The target is a protein adenylyltransferase.

Target sequence: MPFGIDASKNKLEDFCRRWKIREMSLFGSALRDDFTPESDIDILVSFFEDARWSLFDWVDMIEELKEITGREVDLVEQESLRNPFRRRTILANREIIYAATRS

Starting minibinder: QPKKKKKHYFLIKIEPLKDAEDEELRRRRRRWRGRTSKIYLGVDDDELDEIRDFAAYLSREAGYRVTVYEIEDDDEYKPTIYTFDGNGRRLR

The predicted pose of the binder on its target:
């Protein structure tokens, strides 16, 4: 796990279940060799279809993630990746840190 | 079914003012800490006014500079749709 995310794994799993996240990944600077303890992390999320979140919910998500990770966070909804080449590159190189299990 | 629920995609930048360490501004801020945060999300077409209201609220009530860009299909951002200055005043 990059940058020691394992120490927060239980909190991240709880976060993802509460926010109806299907998949959470790291990408961008968090996966680079020059990543430091002071670097921001880029988090990519996709939600289950019944998730409906207001903008204030998005702020709450970011604030929780900052508390869990101890870092500044940029939060990216996977659907908002509009450029097909950038989207393919990000998806091909992401590190999945949570994926929901279907019953 | 085209046109039933069109989504628009936005980058919302939320940043404390440069004097965010000022004690008055810090008291007015709720739970926001640190530097710039960015949110990239989709918003249904019938909820677009909520983005402006949200940005105005954060600026007025919590002293953040809030800048909103719309994301196009090639990730080219349109010019800033609007910016609020941390006192609830719209800059453009």
């Amino acid at each position: 796990m990059p940058f020691g995310i394992d120490a927060s794994k239980n909190k991240l799993e709880d976060f993802c279940r509460r926010w109806k996240i299907r998949e959470m990944s790291l990408f961008g600077s968090a996966l680079r060799d020059d990543f430091t303890p002071e670097s921001d992390i880029d988090i990519l999320v996709s939600f289950f279809e019944d998730a409906r979140w207001s903008l204030f919910d998005w702020v709450d998500m970011i604030e929780e993630l900052k508390e869990i990770t101890g870092r500044e966070v940029d939060l990216v909804e996977q659907e908002s990746l509009r450029n097909p080449f950038r989207r393919r590159t990000i998806l091909a190189n992401r590190e999945i840190i949570y994926a929901a299990t279907r019953s | 079914q085209p046109k039933k629920k069109k989504k628009h995609y936005f980058l919302i930048k939320i940043e404390p003012l440069k004097d965010a360490e000022d004690e008055e501004l810090r008291r007015r801020r709720r739970r926001w800490r640190g530097r710039t945060s960015k949110i990239y999300l989709g918003v249904d077409d019938d909820e677009l006014d909520e983005i402006r209201d949200f940005a105005a609220y954060l600026s007025r009530e919590a002293g953040y500079r809030v800048t909103v860009y719309e994301i196009e299909d090639d990730d080219e951002y349109k010019p800033t749709i609007y910016t609020f200055d941390g006192n609830g005043r719209r800059l453009r």

Every structure and binding effect here is computed, not measured, and reflects how a structure prediction model judges the interface.

## Round 1: Lys38

The starting binder is our first reference, the design to beat. The mutation p.Lys38Phe replaces a second-strand lysine that lies against target Asp74 and pairs backbones with target Leu75. Predicted affinity falls sharply, and the binder has no reliable placement. An aromatic ring probably suits the acidic neighbour less than a positive charge does.

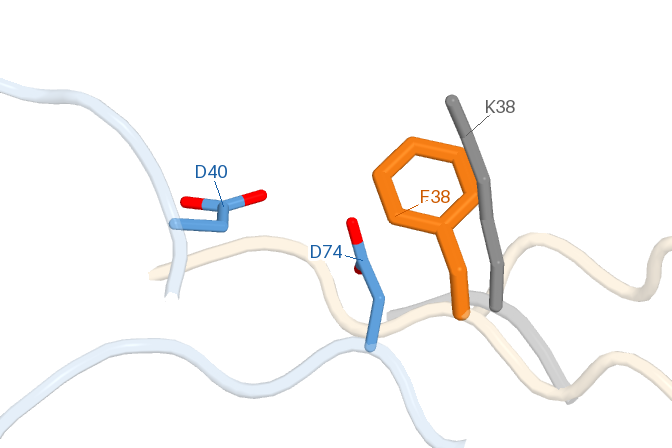
Binder p.Lys38Phe, with the old side chain gray, the new one orange, and target Asp40 and Asp74 blue. Each close-up shows one of several predicted models, with close polar atoms joined by dashes; the text goes by what most predictions agree on, which may be fewer bonds.

## Round 2: Strand and loops

Next is p.Arg31Phe + p.Ile39Val + p.Gly42Arg + p.Asp75Gln. In the binder's strand, Ile39 rests on target Trp58 and Ile62, and Gly42 hydrogen-bonds to target Glu77. In its loops, Arg31 grazes target Glu63, and Asp75 meets target Asn83 and Arg86.

The modelled interface deteriorates badly, leaving no trustworthy pose. Crowding at position 42 or a lost charge pair with target Arg86 could contribute.

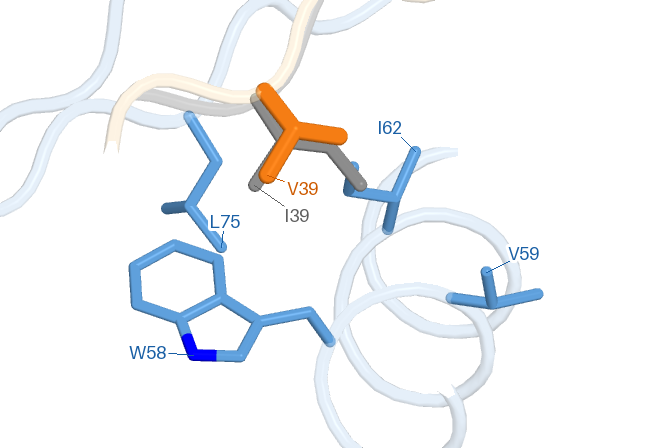
Binder p.Ile39Val with target Trp58, Val59, Ile62 and Leu75.

## Round 3: Two aromatic sites

In p.Tyr9Arg + p.Trp32His + p.Arg35Lys + p.Asp74Gln, first-strand Tyr9 contacts target Glu79, Ser80 and Arg82, while loop Trp32 covers target Val59 and Glu63. Binder loop residues Arg35 and Asp74 only brush the target.

The set is predicted to be strongly deleterious. Without a dependable pose, lost aromatic packing is only a guess at the cause.

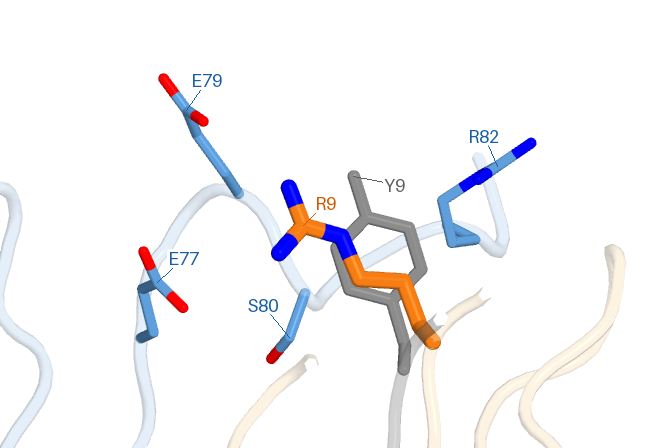
Binder p.Tyr9Arg with target Glu77, Glu79, Ser80 and Arg82.

## Round 4: Tyr40

The mutation p.Tyr40Asn changes a second-strand residue that pairs backbones with target Leu75 and Glu77 and leans on target Val76. Predicted affinity is lower, and the placement becomes uncertain. Asparagine's polar amide may fit poorly in a strand beside valine.

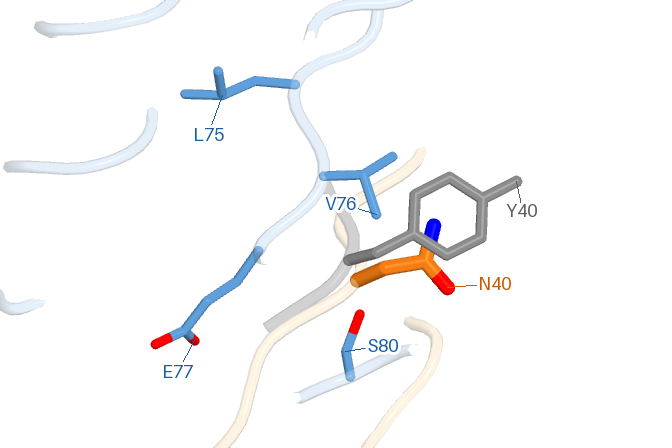
Binder p.Tyr40Asn with target Leu75, Val76, Glu77 and Ser80.

## Round 5: Strands and helix

The combination p.Tyr9Gly + p.Ser37Val + p.Lys38Tyr + p.Ile51Lys revisits binder Tyr9 and Lys38. It also changes strand Ser37, hydrogen-bonded to target Lys66, and helical Ile51, seated on target Leu55.

This is predicted to weaken binding greatly, and no convincing complex emerges. A charge beside target Leu55 is one of several possible causes.

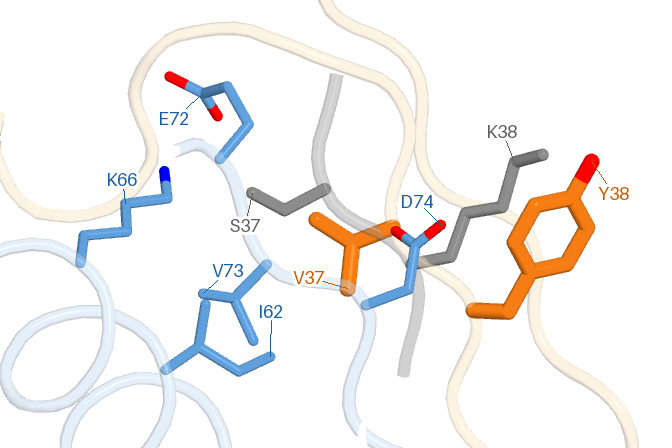
Binder p.Ser37Val + p.Lys38Tyr with target Ile62, Lys66, Glu72, Val73 and Asp74.

## Round 6: Tyrosine at 38

Now p.Lys38Tyr alone replaces the lysine beside target Asp74. Predicted affinity falls, again with no reliable pose. As with phenylalanine, a neutral ring seems a poor partner for aspartate.

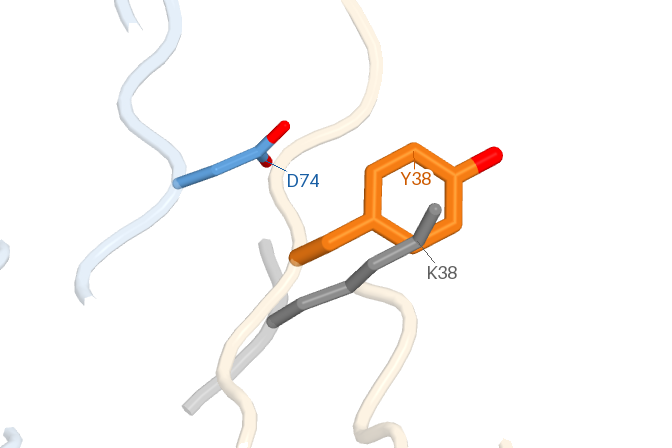
Binder p.Lys38Tyr with target Asp74.

## Round 7: Ile39

With p.Ile39Pro, proline replaces the strand residue nestled against target Trp58 and Ile62. The modelled interface deteriorates severely, and new contacts cannot be assigned. Proline lacks an amide hydrogen and restricts the backbone, so it probably distorts the pairing strand.

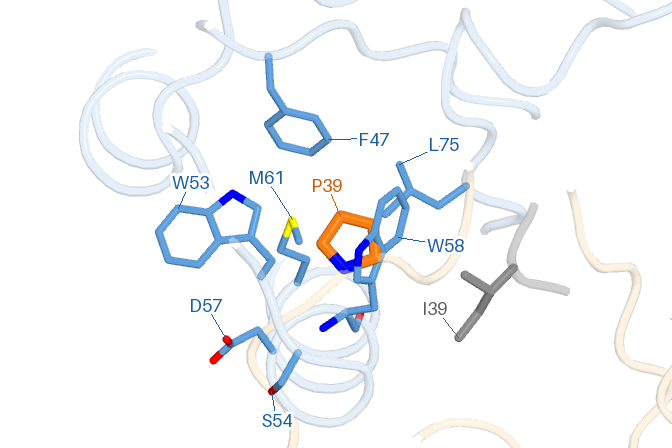
Binder p.Ile39Pro, laid onto the earlier pose, with target residues including Trp58, Met61 and Leu75.

## Round 8: Trp32

The mutation p.Trp32Thr shrinks the loop residue covering target Val59 and Glu63. It is predicted to be neutral and is not kept. Threonine merely skims target Lys66 and Glu72, suggesting that the large ring is dispensable in this design.

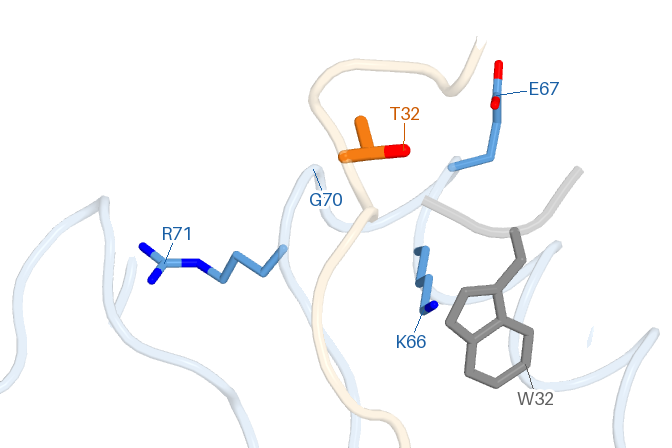
Binder p.Trp32Thr, with the old binder laid onto the new pose, beside target Lys66, Glu67, Gly70 and Arg71.

## Round 9: Phe54

In the second helix, p.Phe54Asp puts an acid in place of a ring touching target Leu55, Phe56 and Val59. Predicted affinity rises substantially, and this becomes the reference.

Binder Asp54 still touches target Leu55 and Phe56 and adds a hydrogen bond to that leucine's backbone. Backbone amides near a helix's start often lack partners, so aspartate plausibly caps the target helix. Elsewhere, binder Ile14 gains target Val59, while binder Trp32 leaves it and picks up target Lys66 and Gly70.

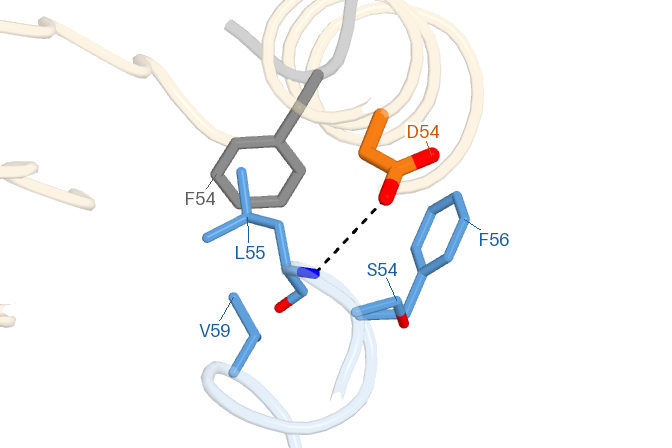
Binder p.Phe54Asp with target Ser54, Leu55, Phe56 and Val59.

## Round 10: Terminus, loop and strand

Next comes p.Gln1Asn + p.Trp32Leu + p.Ser37Val + p.Lys38Arg. Binder Gln1 has no stable contact, Trp32 now lies along target Lys66 and Gly70 through Glu72, Ser37 hydrogen-bonds to target Glu72, and Lys38 meets target Asp74.

Predicted affinity is much lower. Leucine moves to target Val59 and Glu63, valine loses serine's hydrogen bonds, and arginine keeps the backbone pairing but leaves target Asp74. The lost polar contacts may matter, though no mutation is isolated.

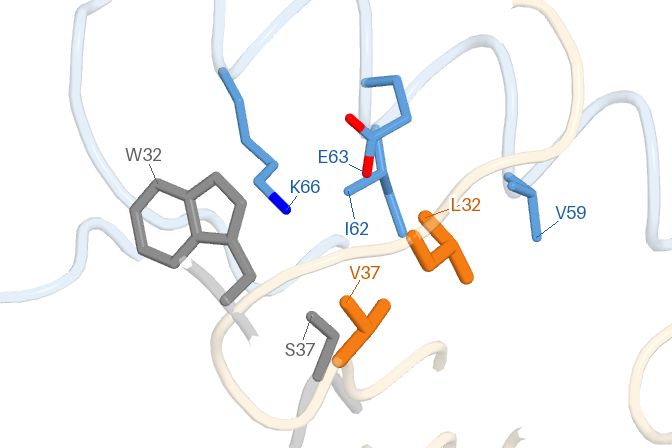
Binder p.Trp32Leu + p.Ser37Val, with the old binder laid onto the new pose, beside target Val59, Ile62, Glu63 and Lys66.

## Round 11: Loop acids

The set p.Trp32Phe + p.Lys38Arg + p.Glu72Ala + p.Asp75Gly changes the same tryptophan and lysine, plus two binder loop acids. Of these, Glu72 grazes target Arg82 and Asp75 forms a salt bridge with target Arg86.

The modelled interface deteriorates. Arginine preserves lysine's contacts, but phenylalanine finds no steady partner and glycine gives up the salt bridge. Either loss could contribute.

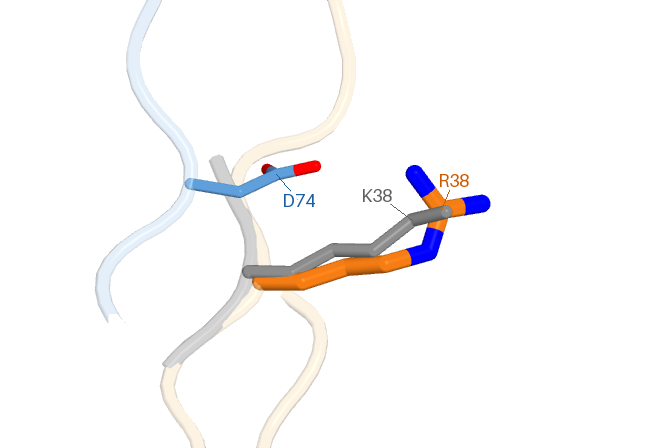
Binder p.Lys38Arg with target Asp74.

## Round 12: Glu50

The mutation p.Glu50Lys reverses a second-helix charge that has no lasting target contact. It is predicted to weaken binding. Lysine only brushes target Ser54, and binder Ile14 and Trp32 lose some packing. Repulsion from target Arg52 is possible, but the contacts offer no clear explanation.

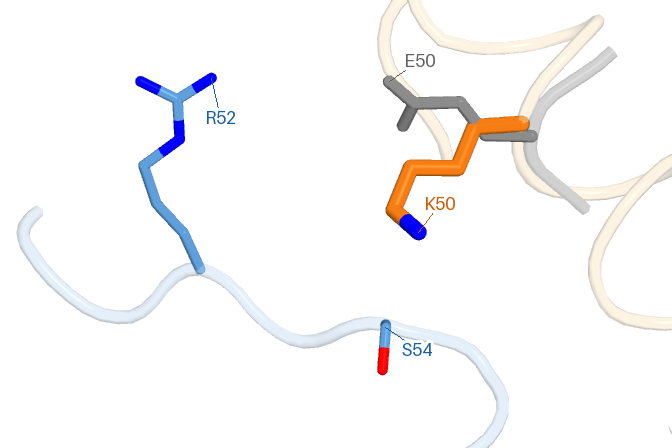
Binder p.Glu50Lys with target Arg52 and Ser54.

## Round 13: Across two strands

In p.Tyr9Arg + p.Ile14Leu + p.Leu41Asn + p.Gly42Arg, the tyrosine covers target Glu79, Ser80 and Arg82. The other three residues contact target Val59, Trp58 and Glu77, respectively.

Predicted affinity falls steeply, and the binder shifts. Its Arg9 and Asn41 hydrogen-bond to the target backbone, Leu14 moves to target Leu55, and Arg42 loses the bond to target Glu77. The new bonds apparently cannot make up for the disturbed strand contacts.

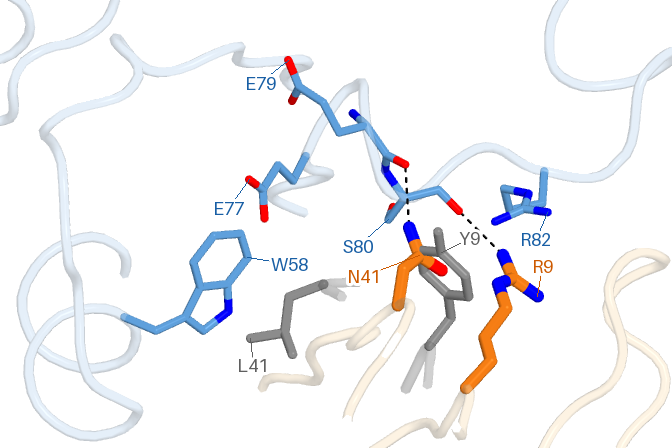
Binder p.Tyr9Arg + p.Leu41Asn with target Trp58, Glu77, Glu79, Ser80 and Arg82.

## Round 14: Alanine at 40

With p.Tyr40Ala, the strand residue running along target Leu75 through Glu77 loses its ring. Predicted affinity is essentially unchanged, so the reference stays. Alanine retains the backbone bonds and the contact with target Val76, implying that the ring adds little.

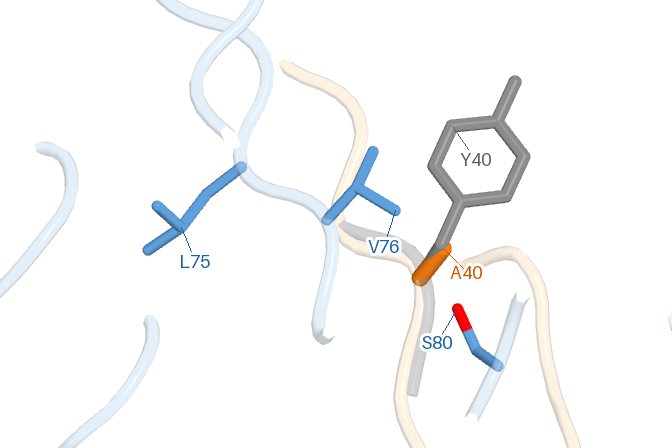
Binder p.Tyr40Ala with target Leu75, Val76 and Ser80.

## Round 15: Four scattered sites

The combination p.Arg26Ala + p.Arg29Trp + p.Tyr40Ala + p.Asp73Pro repeats that strand mutation. Binder Arg26, in the first helix, and loop Arg29 have no stable target partners, while loop Asp73 forms a salt bridge with target Arg82.

The modelled interface improves, and all four mutations enter the reference. Binder Trp29 settles against target Phe56, Val59 and Asp60, hydrogen-bonding to the last, which also gains a salt bridge from binder Arg28. Binder Pro73 trades the old salt bridge for a backbone bond to target Asn83. Tryptophan's coverage of a partly hydrophobic patch is an appealing explanation, but it is never tested alone.

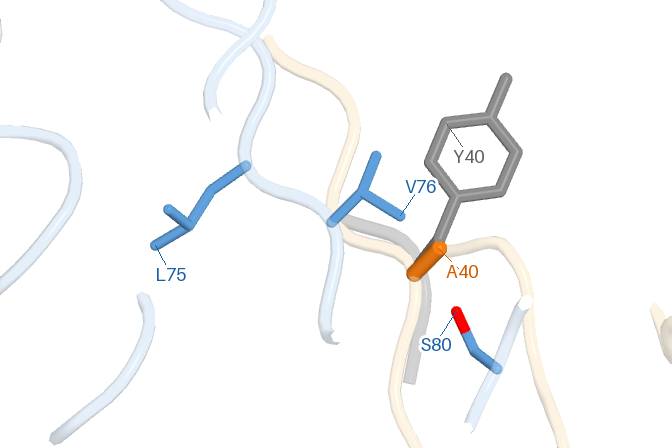
Binder p.Tyr40Ala beside target Leu75, Val76 and Ser80.

## Round 16: Arginine at 38

Here p.Lys38Arg alone replaces the strand lysine, which now forms a salt bridge with target Asp74. The swap is predicted to be deleterious. Arginine keeps the backbone bonds and packing but loses the bridge, suggesting that geometry matters as well as charge.

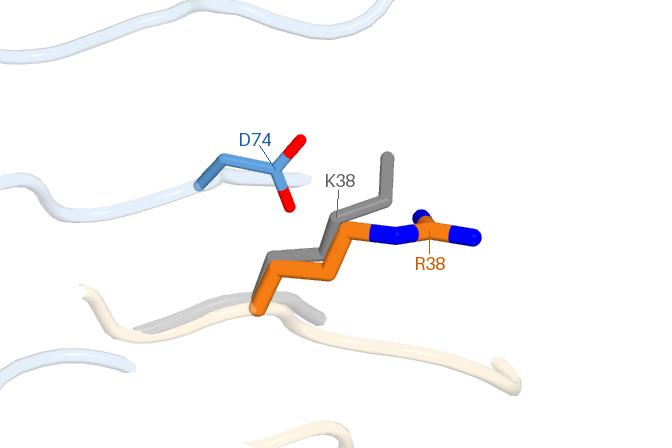
Binder p.Lys38Arg beside target Asp74.

## What the predictions favor

The best design comes from round 15 and carries p.Arg26Ala + p.Arg29Trp + p.Tyr40Ala + p.Phe54Asp + p.Asp73Pro. Its predicted affinity is far higher than the starting binder's.

Final sequence: QPKKKKKHYFLIKIEPLKDAEDEELARRWRRWRGRTSKIALGVDDDELDEIRDDAAYLSREAGYRVTVYEIEPDDEYKPTIYTFDGNGRRLR

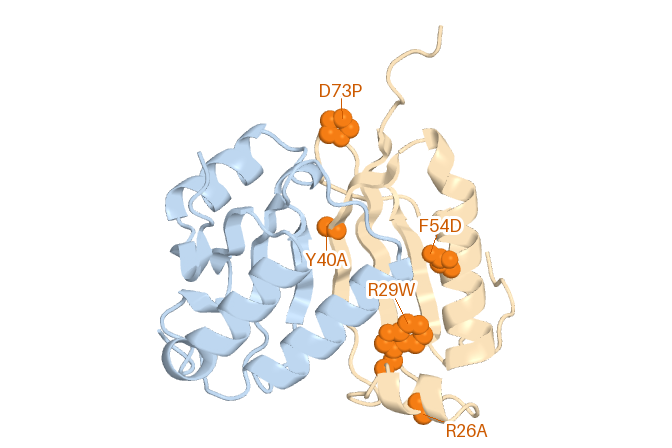
The final complex, with the target pale blue, the binder pale orange, and side chains that differ from the start as orange spheres.

The predictions favor a binder strand paired with target Leu75 through Glu77. Along it, they prefer lysine at 38 facing target Asp74 and accept either tyrosine or alanine at 40. The best design also keeps hydrophobic Ile39 and Leu41 against target Trp58, and glycine at 42.

At the target helix, the clearest preference is for binder Asp54, which bonds to the backbone of target Leu55. Binder Trp29 over target Phe56, Val59 and Asp60 looks useful, as do binder Tyr9 near target Glu79 and binder Asp75 opposite target Arg86, though that evidence comes only from combined mutations.

The predictions argue against aromatics or arginine at binder position 38, proline at 39, asparagine at 40 and lysine at 50.